# Nanobody design against embryo-specific ATS3

Target, embryo-specific ATS3 from Dillenia turbinata: MIRLVSILLFSPLFFVFSQSNPITPQPHKLESFQIKTNQNARTCSFTVTIRTSCSSVTYTRDQISLSFGDAYGNQVYAPRIDNPAERTFERCSSDTFQIYGPCTYQICYVYLYRSGRDGWMPETVTIYGYNSSPVTFTYNTFIPGDTWYGFNLCGHASSSL

Starting nanobody (both chains numbered sequentially): EVQLAESGGGLVEPGGSLRLSCAASGRISNFDEMGWGRQAPGKQRELVATIWGNGNIFYVDSVKGRFTISRDNAKNTVYLQMNSLKPEDTAVYYCNAFASVEGDEPYNSWGQGTQVTVSS

Predicted starting complex, target first:
């Protein structure tokens, strides 16, 4: 993790009020995202908790799909995690999913795909797994429709420095 | 085959405690994760708590601070200590066990369930 020391400069008597502010990653659209088809010899279990912001629509009937993975090409894909009969993704609520897919190392990317007209504002996505410390991705924005939208913090070899 | 046997359910007053146990017996001796789900009348089953072999633990928000999951790998047993029980905790509690199997479908099974009822 690179520590950035932010210096707020005011004239005169400038003060440095913050030591270091972590870089807040921002979600982005993926122009090219392929769902990997197969399969290693081993399947793992993951728990994903998604909190819907109190600023979202009351609930969404939109179709919601999820993908996440590690820096080594292992991808977990969960199509259609929404359940209209259970009113998933209600405002101010958390929904928890048990998802199965290829075993991963440390999870470092997540993407959501939304299709429909209702809109939806996820607040956080937290992912638990066997070989991964729990990781939380903070959206806090209405996500665009018909595109994969999320975070890639796998970065580069330098992200493990 | 693997069999999952839950025990420890019952009737308890609000504020009371129960300890659930689930023993796995059979051919698989190492589980990547064990856990608990619950199903209240008219609702779908929800995950309650999960413990992975590496020590990671998940709790659903409604039970954090009140429930504690633990496992005894030597006995292939998972426990759920349930304190400060509330009427909304009333449900059938199901044990889950998951094991990856190289070159084959994973073992993933749920037990028969044990009833927990919290009422005065």
């Amino acid at each position: 993790m690179i520590r950035l020391v932010s210096i707020l400069l005011f004239s005169p008597l400038f003060f440095v009020f913050s030591q270091s502010n972590p870089i807040t990653p921002q979600p982005h659209k993926l122009e090219s995202f392929q769902i990997k088809t197969n399969q290693n010899a081993r399947t793992c279990s993951f728990t994903v908790t998604i909190r819907t912001s109190c600023s979202s629509v009351t609930y969404t009937r939109d179709q919601i799909s999820l993908s996440f993975g590690d820096a080594y090409g292992n991808q977990v894909y969960a199509p259609r995690i929404d359940n209209p009969a259970e009113r998933t993704f209600e405002r101010c609520s958390s929904d928890t999913f048990q998802i199965y897919g290829p075993c991963t190392y440390q999870i470092c990317y997540v993407y959501l795909y939304r299709s429909g007209r209702d809109g939806w504002m996820p607040e956080t996505v937290t992912i638990y797994g066997y070989n991964s410390s729990p990781v939380t991705f903070t959206y806090n924005t209405f996500i665009p429709g018909d595109t994969w939208y999320g975070f890639n913090l796998c970065g580069h070899a330098s992200s493990s420095l | 085959e693997v069999q999952l046997a839950e025990s420890g359910g019952g009737l308890v007053e609000p504020g009371g405690s129960l300890r659930l146990s689930c023993a796995a017996s059979g051919r698989i001796s190492n589980f990547d994760e064990m856990g608990w789900g619950r199903q209240a009348p008219g609702k779908q089953r929800e995950l309650v708590a999960t413990i992975w072999g590496n020590g990671n633990i998940f709790y659903v928000d409604s039970v954090k601070g009140r429930f504690t999951i633990s496992r005894d790998n030597a006995k292939n047993t998972v426990y759920l200590q349930m304190n400060s029980l509330k009427p909304e905790d009333t449900a059938v509690y199901y044990c889950n066990a998951f094991a990856s199997v190289e070159g084959d479908e994973p073992y993933n099974s749920w037990g028969q369930g044990t009833q927990v009822t919290v009422s005065s």

Nothing here was measured experimentally; all structures and binding effects are computational predictions.

1. The first candidate combined W52Y and N108Q, and ranked far lower than the starting nanobody. In CDR2, W52 had hydrogen-bonded to the backbone of target S45 and rested against T47, Y128, G129 and Y130. In CDR3, N108 had hydrogen-bonded to target Y100. The model could not place the candidate reliably, and neither substitution could be blamed individually.

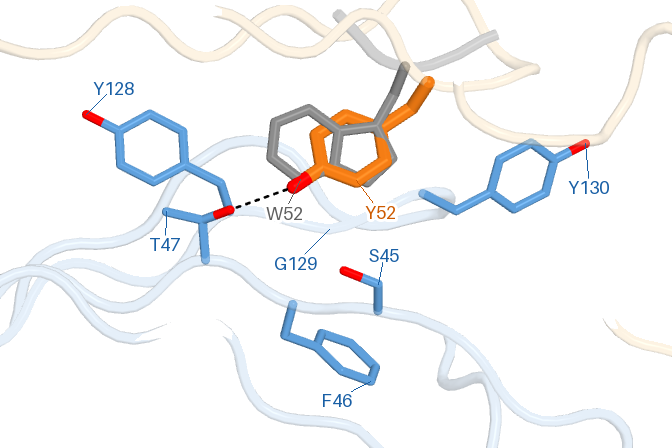
W52Y near target S45, T47 and Y128 to Y130, with the old side chain gray, the new one orange and target residues blue. Throughout, dashed lines are the polar contacts of just the one model drawn; the text counts only contacts that most of the models share.

2. N56S with V101I was predicted to be helpful, and this candidate became the current lead. N56 had hydrogen-bonded to the target backbone at G129 and S132, whereas the shorter serine only brushed S132 and P134. In CDR3, I101 just reached target R42, where valine had made no stable contact. These light touches did not explain the gain.

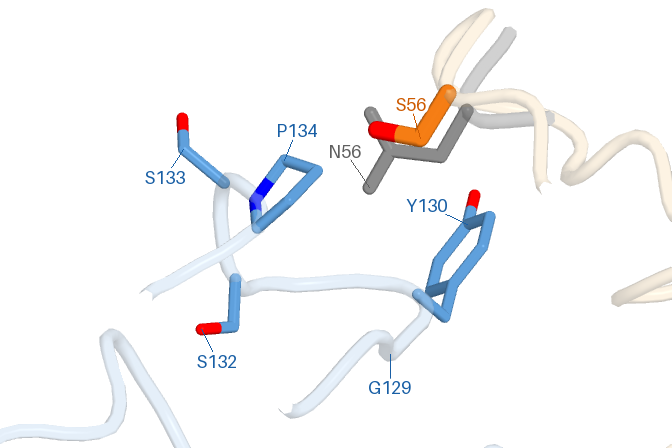
N56S beside target G129, S132 and P134.

3. D32E and F58S made binding much less likely, by the model. D32 in CDR1 had leaned on target Y130, while F58 in CDR2 had covered target T47, T96 and Y128. No dependable complex emerged. Serine probably could not replace the ring's broad surface, though the longer acidic side chain may also have mattered.

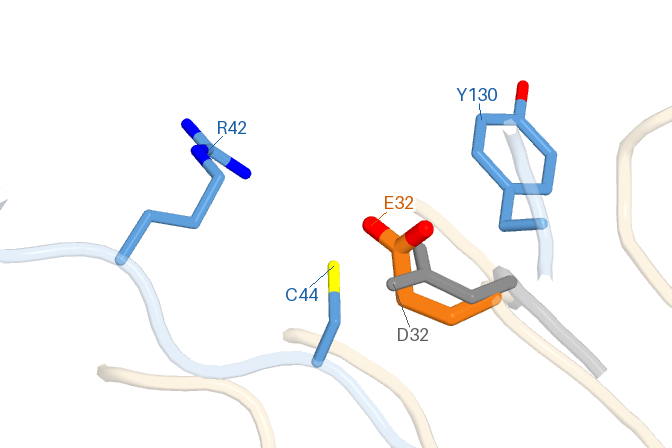
D32E overlaid on the earlier design's pose, with target R42, C44 and Y130.

4. The pair E33F and F98N was predicted to be very harmful. Phenylalanine could not supply the hydrogen bonds that E33 had made to target S45 and Q98, and asparagine lacked the ring that F98 had laid against target C44, S45 and Y100. Either loss might explain why the binding mode became uncertain.

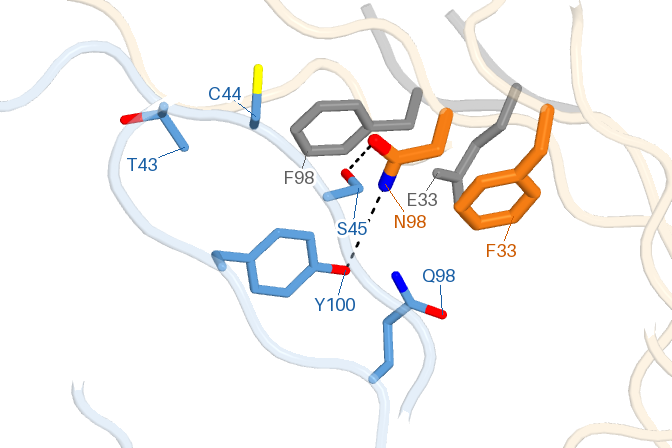
F98N and E33F near target C44, S45, Q98 and Y100.

5. F98P alone ranked far below the current lead. Where the phenyl ring had met target C44, S45 and Y100, proline only grazed S45. Binder P106 gained contact with target Y100, apparently too little to compensate. Proline may also have strained the base of CDR3.

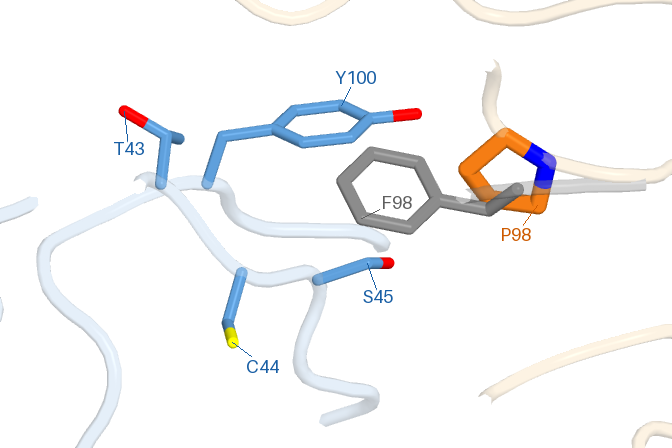
F98P facing target T43, C44, S45 and Y100.

6. By itself, N108M was predicted to be strongly harmful. Methionine still lay against target Y100 but gave up asparagine's hydrogen bond to it, and framework residue L47 lost contact with target T96. The polar link therefore seemed valuable in this sequence background.

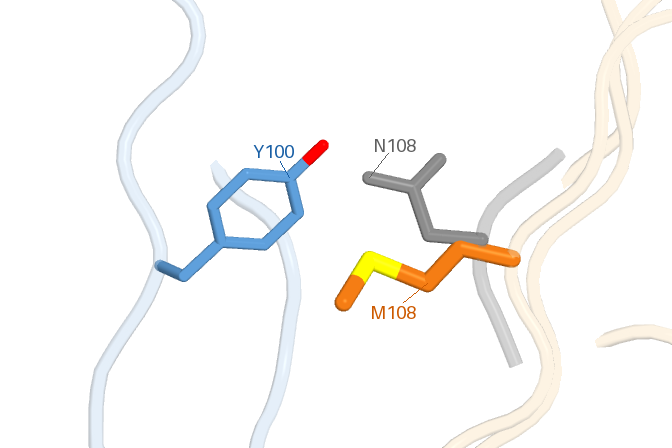
N108M next to target Y100.

7. F98Y ranked far higher and was carried into the current lead. Tyrosine preserved the contacts with target C44, S45 and Y100 and added a hydrogen bond to the T43 backbone. Its hydroxyl probably anchored a ring that already fitted, outweighing the loss of packing between binder N108 and target Y100.

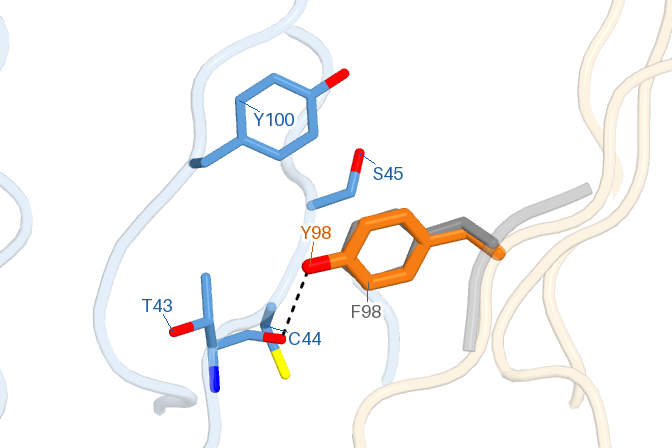
F98Y facing target T43, C44, S45 and Y100.

8. With W52Y and F58S, the model rated binding far less likely and found no convincing placement. The two original CDR2 rings had together covered target T47, T96 and Y128 to Y130, so reduced coverage was a plausible cause. Each substitution had appeared in a low-ranking pair before, but neither had been tested alone.

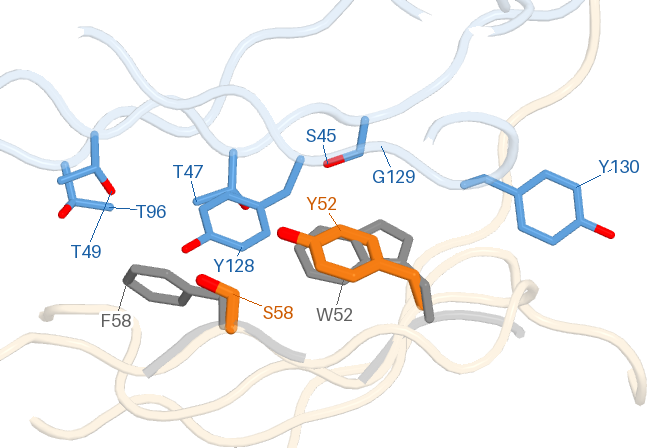
W52Y and F58S overlaid on the earlier design's pose, with target T47, T96 and Y128 to Y130.

9. A candidate carrying W52T and S100N ranked much lower. W52 had spanned target T47 and Y128 to Y130, and binder S100 had held target R42 through packing and a backbone hydrogen bond. The new complex was too uncertain to interpret, although threonine was probably too small to stand in for an aromatic ring.

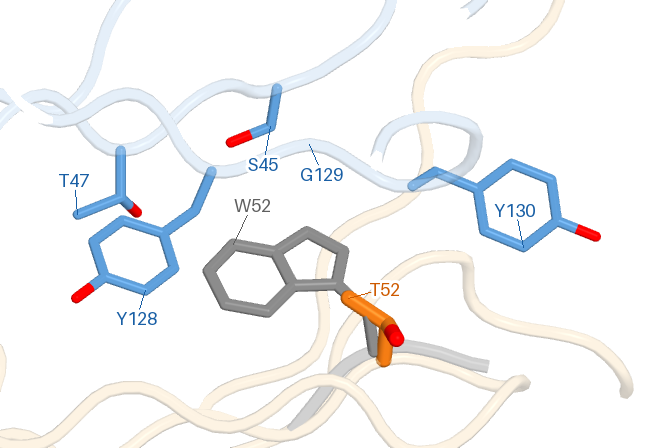
W52T overlaid on the earlier design's pose, with target T47 and Y128 to Y130.

10. The reversions S56N and Y98F were together predicted to be harmful. N56 recovered its hydrogen bonds to the target backbone at G129 and S132, while F98 kept the ring contacts but lost the bond to target T43. The result suggested that the location of a hydrogen bond mattered more than simply having additional ones.

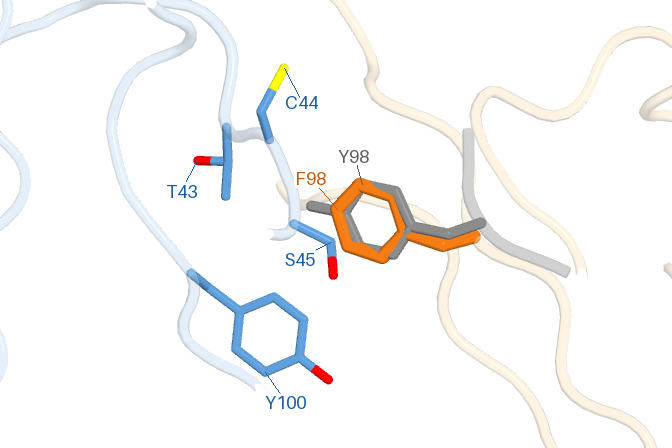
Y98F beside target T43, C44, S45 and Y100.

11. G53A with Y98F fell far below the current lead in the ranking. Alanine settled against target Y130, which glycine had hardly reached, but the hydrogen bond to target T43 disappeared again. Given candidate 7, the missing hydroxyl could have accounted for the drop, leaving alanine's own effect unknown.

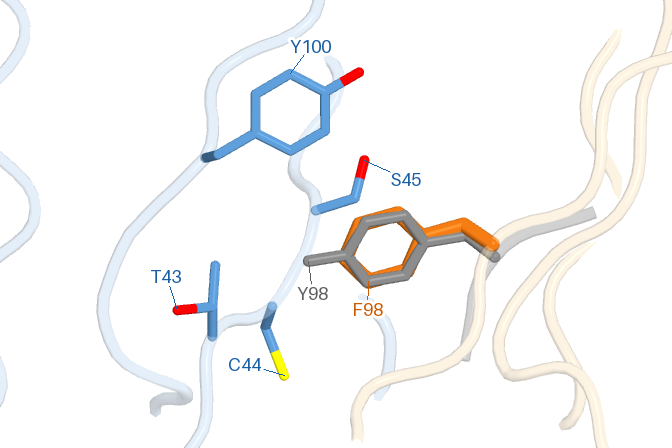
Y98F with target T43 to S45 and Y100.

12. Y98F and S100W gave a candidate much less likely to bind, by the model. It removed the hydroxyl directed at target T43 and replaced the small serine beside target R42 with a bulky indole. Crowding may have compounded the lost hydrogen bond, but there was no trustworthy pose to show it.

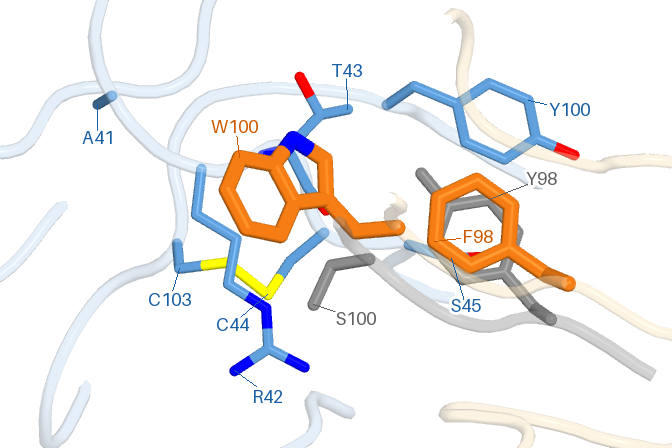
Y98F and S100W near target R42, T43, C44 and Y100.

13. W52F together with N108M ranked higher and became the current lead. F52 no longer reached target T47 but stayed against Y128 to Y130. M108 traded the hydrogen bond to target Y100 for glancing contacts with S45, Q98 and Y100. Elsewhere, binder D32 gained a salt bridge to target R42, and binder N54 gained a hydrogen bond to the target G129 backbone and packing against Y130, while binder S100 and P106 lost some packing. The new contacts may explain why N108M, predicted to be harmful in candidate 6, was acceptable here, but neither substitution could be credited alone.

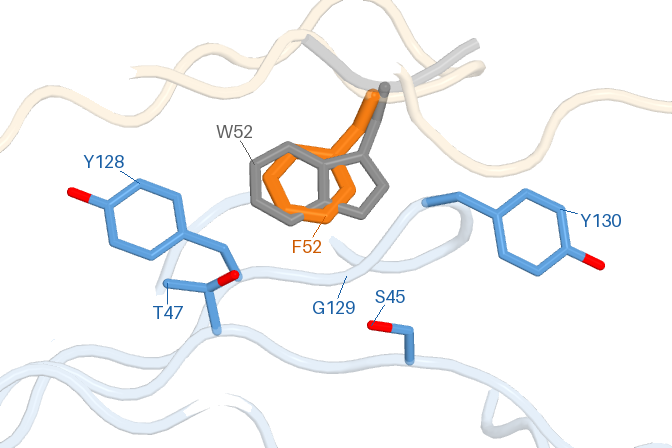
W52F near target T47 and Y128 to Y130.

14. D32Y plus Y98P was predicted to be very harmful. The pair removed both the charge that engaged target R42 and the tyrosine lying across target T43 to S45 and Y100. The model settled on no clear arrangement, perhaps because neighboring anchors had been lost at once.

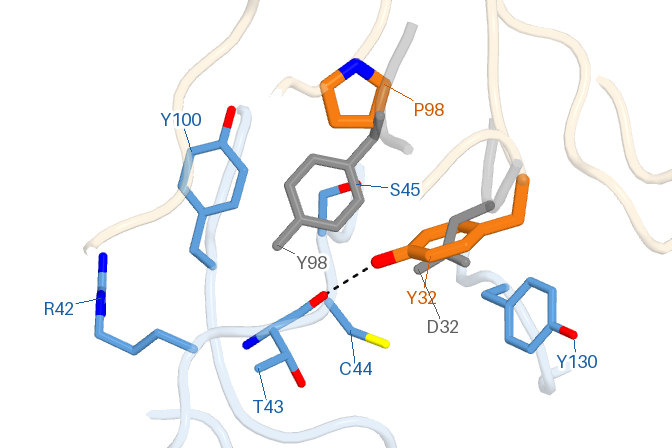
Y98P and D32Y among target R42 to S45, Y100 and Y130.

15. The single substitution D32V ranked far lower. Valine touched target C44 and Y130 but could not form the salt bridge to R42. Binder Y98 moved its hydrogen bond from the target T43 backbone to that of R42, and binder N54 lost its bond to target G129. Nonpolar contact seemed a poor replacement for aspartate's charge.

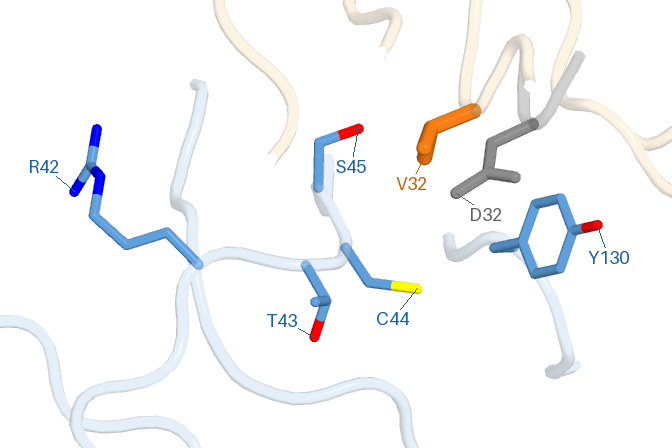
D32V near target R42, C44 and Y130.

16. G53Y and N54I sharply reduced the modelled likelihood of binding. N54 had hydrogen-bonded to the target backbone at G129, Y130 and S132; isoleucine merely rested on N131, and binder Y53 found no lasting partner. The nanobody shifted, losing framework contacts with target E86 and T96. The exposed backbone of the target loop probably called for a polar partner.

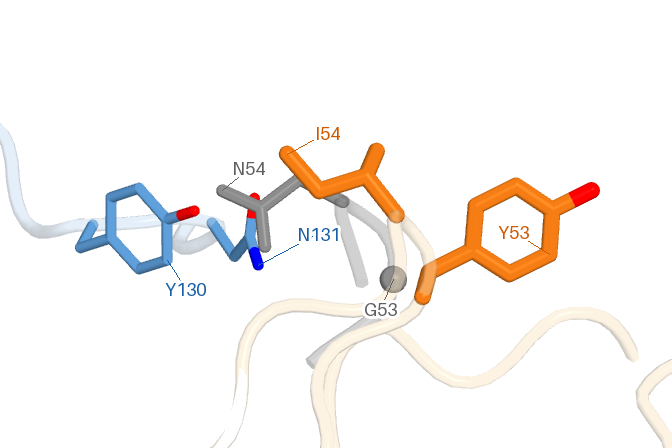
N54I and G53Y near target Y130 and N131, with the old binder overlaid on the new pose.

17. D32Q with F58L ranked much lower than the current lead. Neutral glutamine exchanged the salt bridge to target R42 for hydrogen bonds to the T43 and S45 backbone. Leucine kept target T47 and Y128 but lost T96. The pose moved and binder Y98 let go of target T43, so the new bonds apparently came at the expense of established ones.

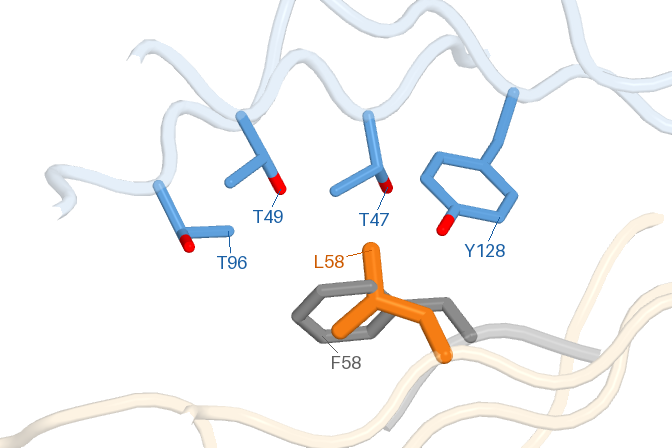
F58L facing target T47, T49, T96 and Y128.

18. S56T and F58Y were predicted to be strongly harmful together. Threonine kept serine's contact with target P134, and tyrosine retained the ring packing while adding a hydrogen bond to target T96. However, binder L47 lost target T96, and binder N54 lost its bonds to target G129 and S132. The slightly larger side chains may have disturbed their neighbors.

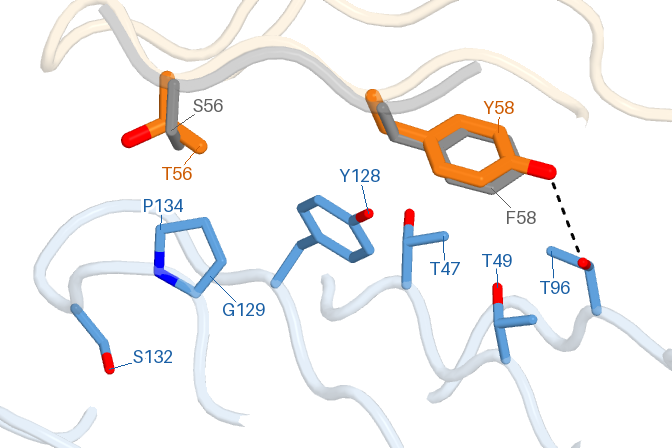
F58Y and S56T near target T47, T96, Y128, S132 and P134.

Candidate 13 was the best overall and ranked far higher than the start. It carried W52F, N56S, F98Y, V101I and N108M, and its interface was predicted with confidence.

Final nanobody: EVQLAESGGGLVEPGGSLRLSCAASGRISNFDEMGWGRQAPGKQRELVATIFGNGSIFYVDSVKGRFTISRDNAKNTVYLQMNSLKPEDTAVYYCNAYASIEGDEPYMSWGQGTQVTVSS

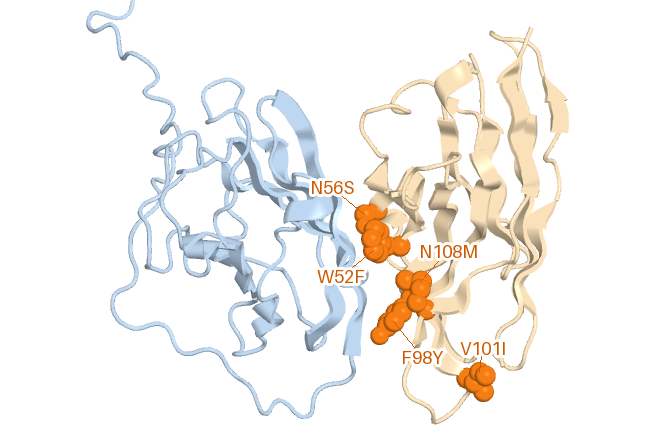
The whole final complex, with the target pale blue, the binder pale orange and side chains that differ from the start as orange spheres.

The predictions favored aromatic side chains on the target's strands, secured by polar contacts. The clearest preference was for tyrosine at binder position 98, covering target C44, S45 and Y100 while hydrogen-bonding to the T43 backbone. Aspartate was favored at binder position 32, opposite target R42. In CDR2, the preferred combination placed F52 against target Y128 to Y130, F58 over target T47, T96 and Y128, polar N54 along the loop backbone and small S56 beside target P134. Binder E33 added hydrogen bonds to target S45 and Q98, and framework Q44, L47 and D61 reached target E86, T96 and S94, respectively.

The predictions disfavored proline or phenylalanine at binder position 98 and valine at 32, and accepted methionine at 108 only alongside F52 and Y98. On the weaker evidence of paired substitutions, they also discouraged nonaromatic residues or tyrosine at 52 and 58, hydrophobic residues at 33 and 54, and added bulk at 53 and 100.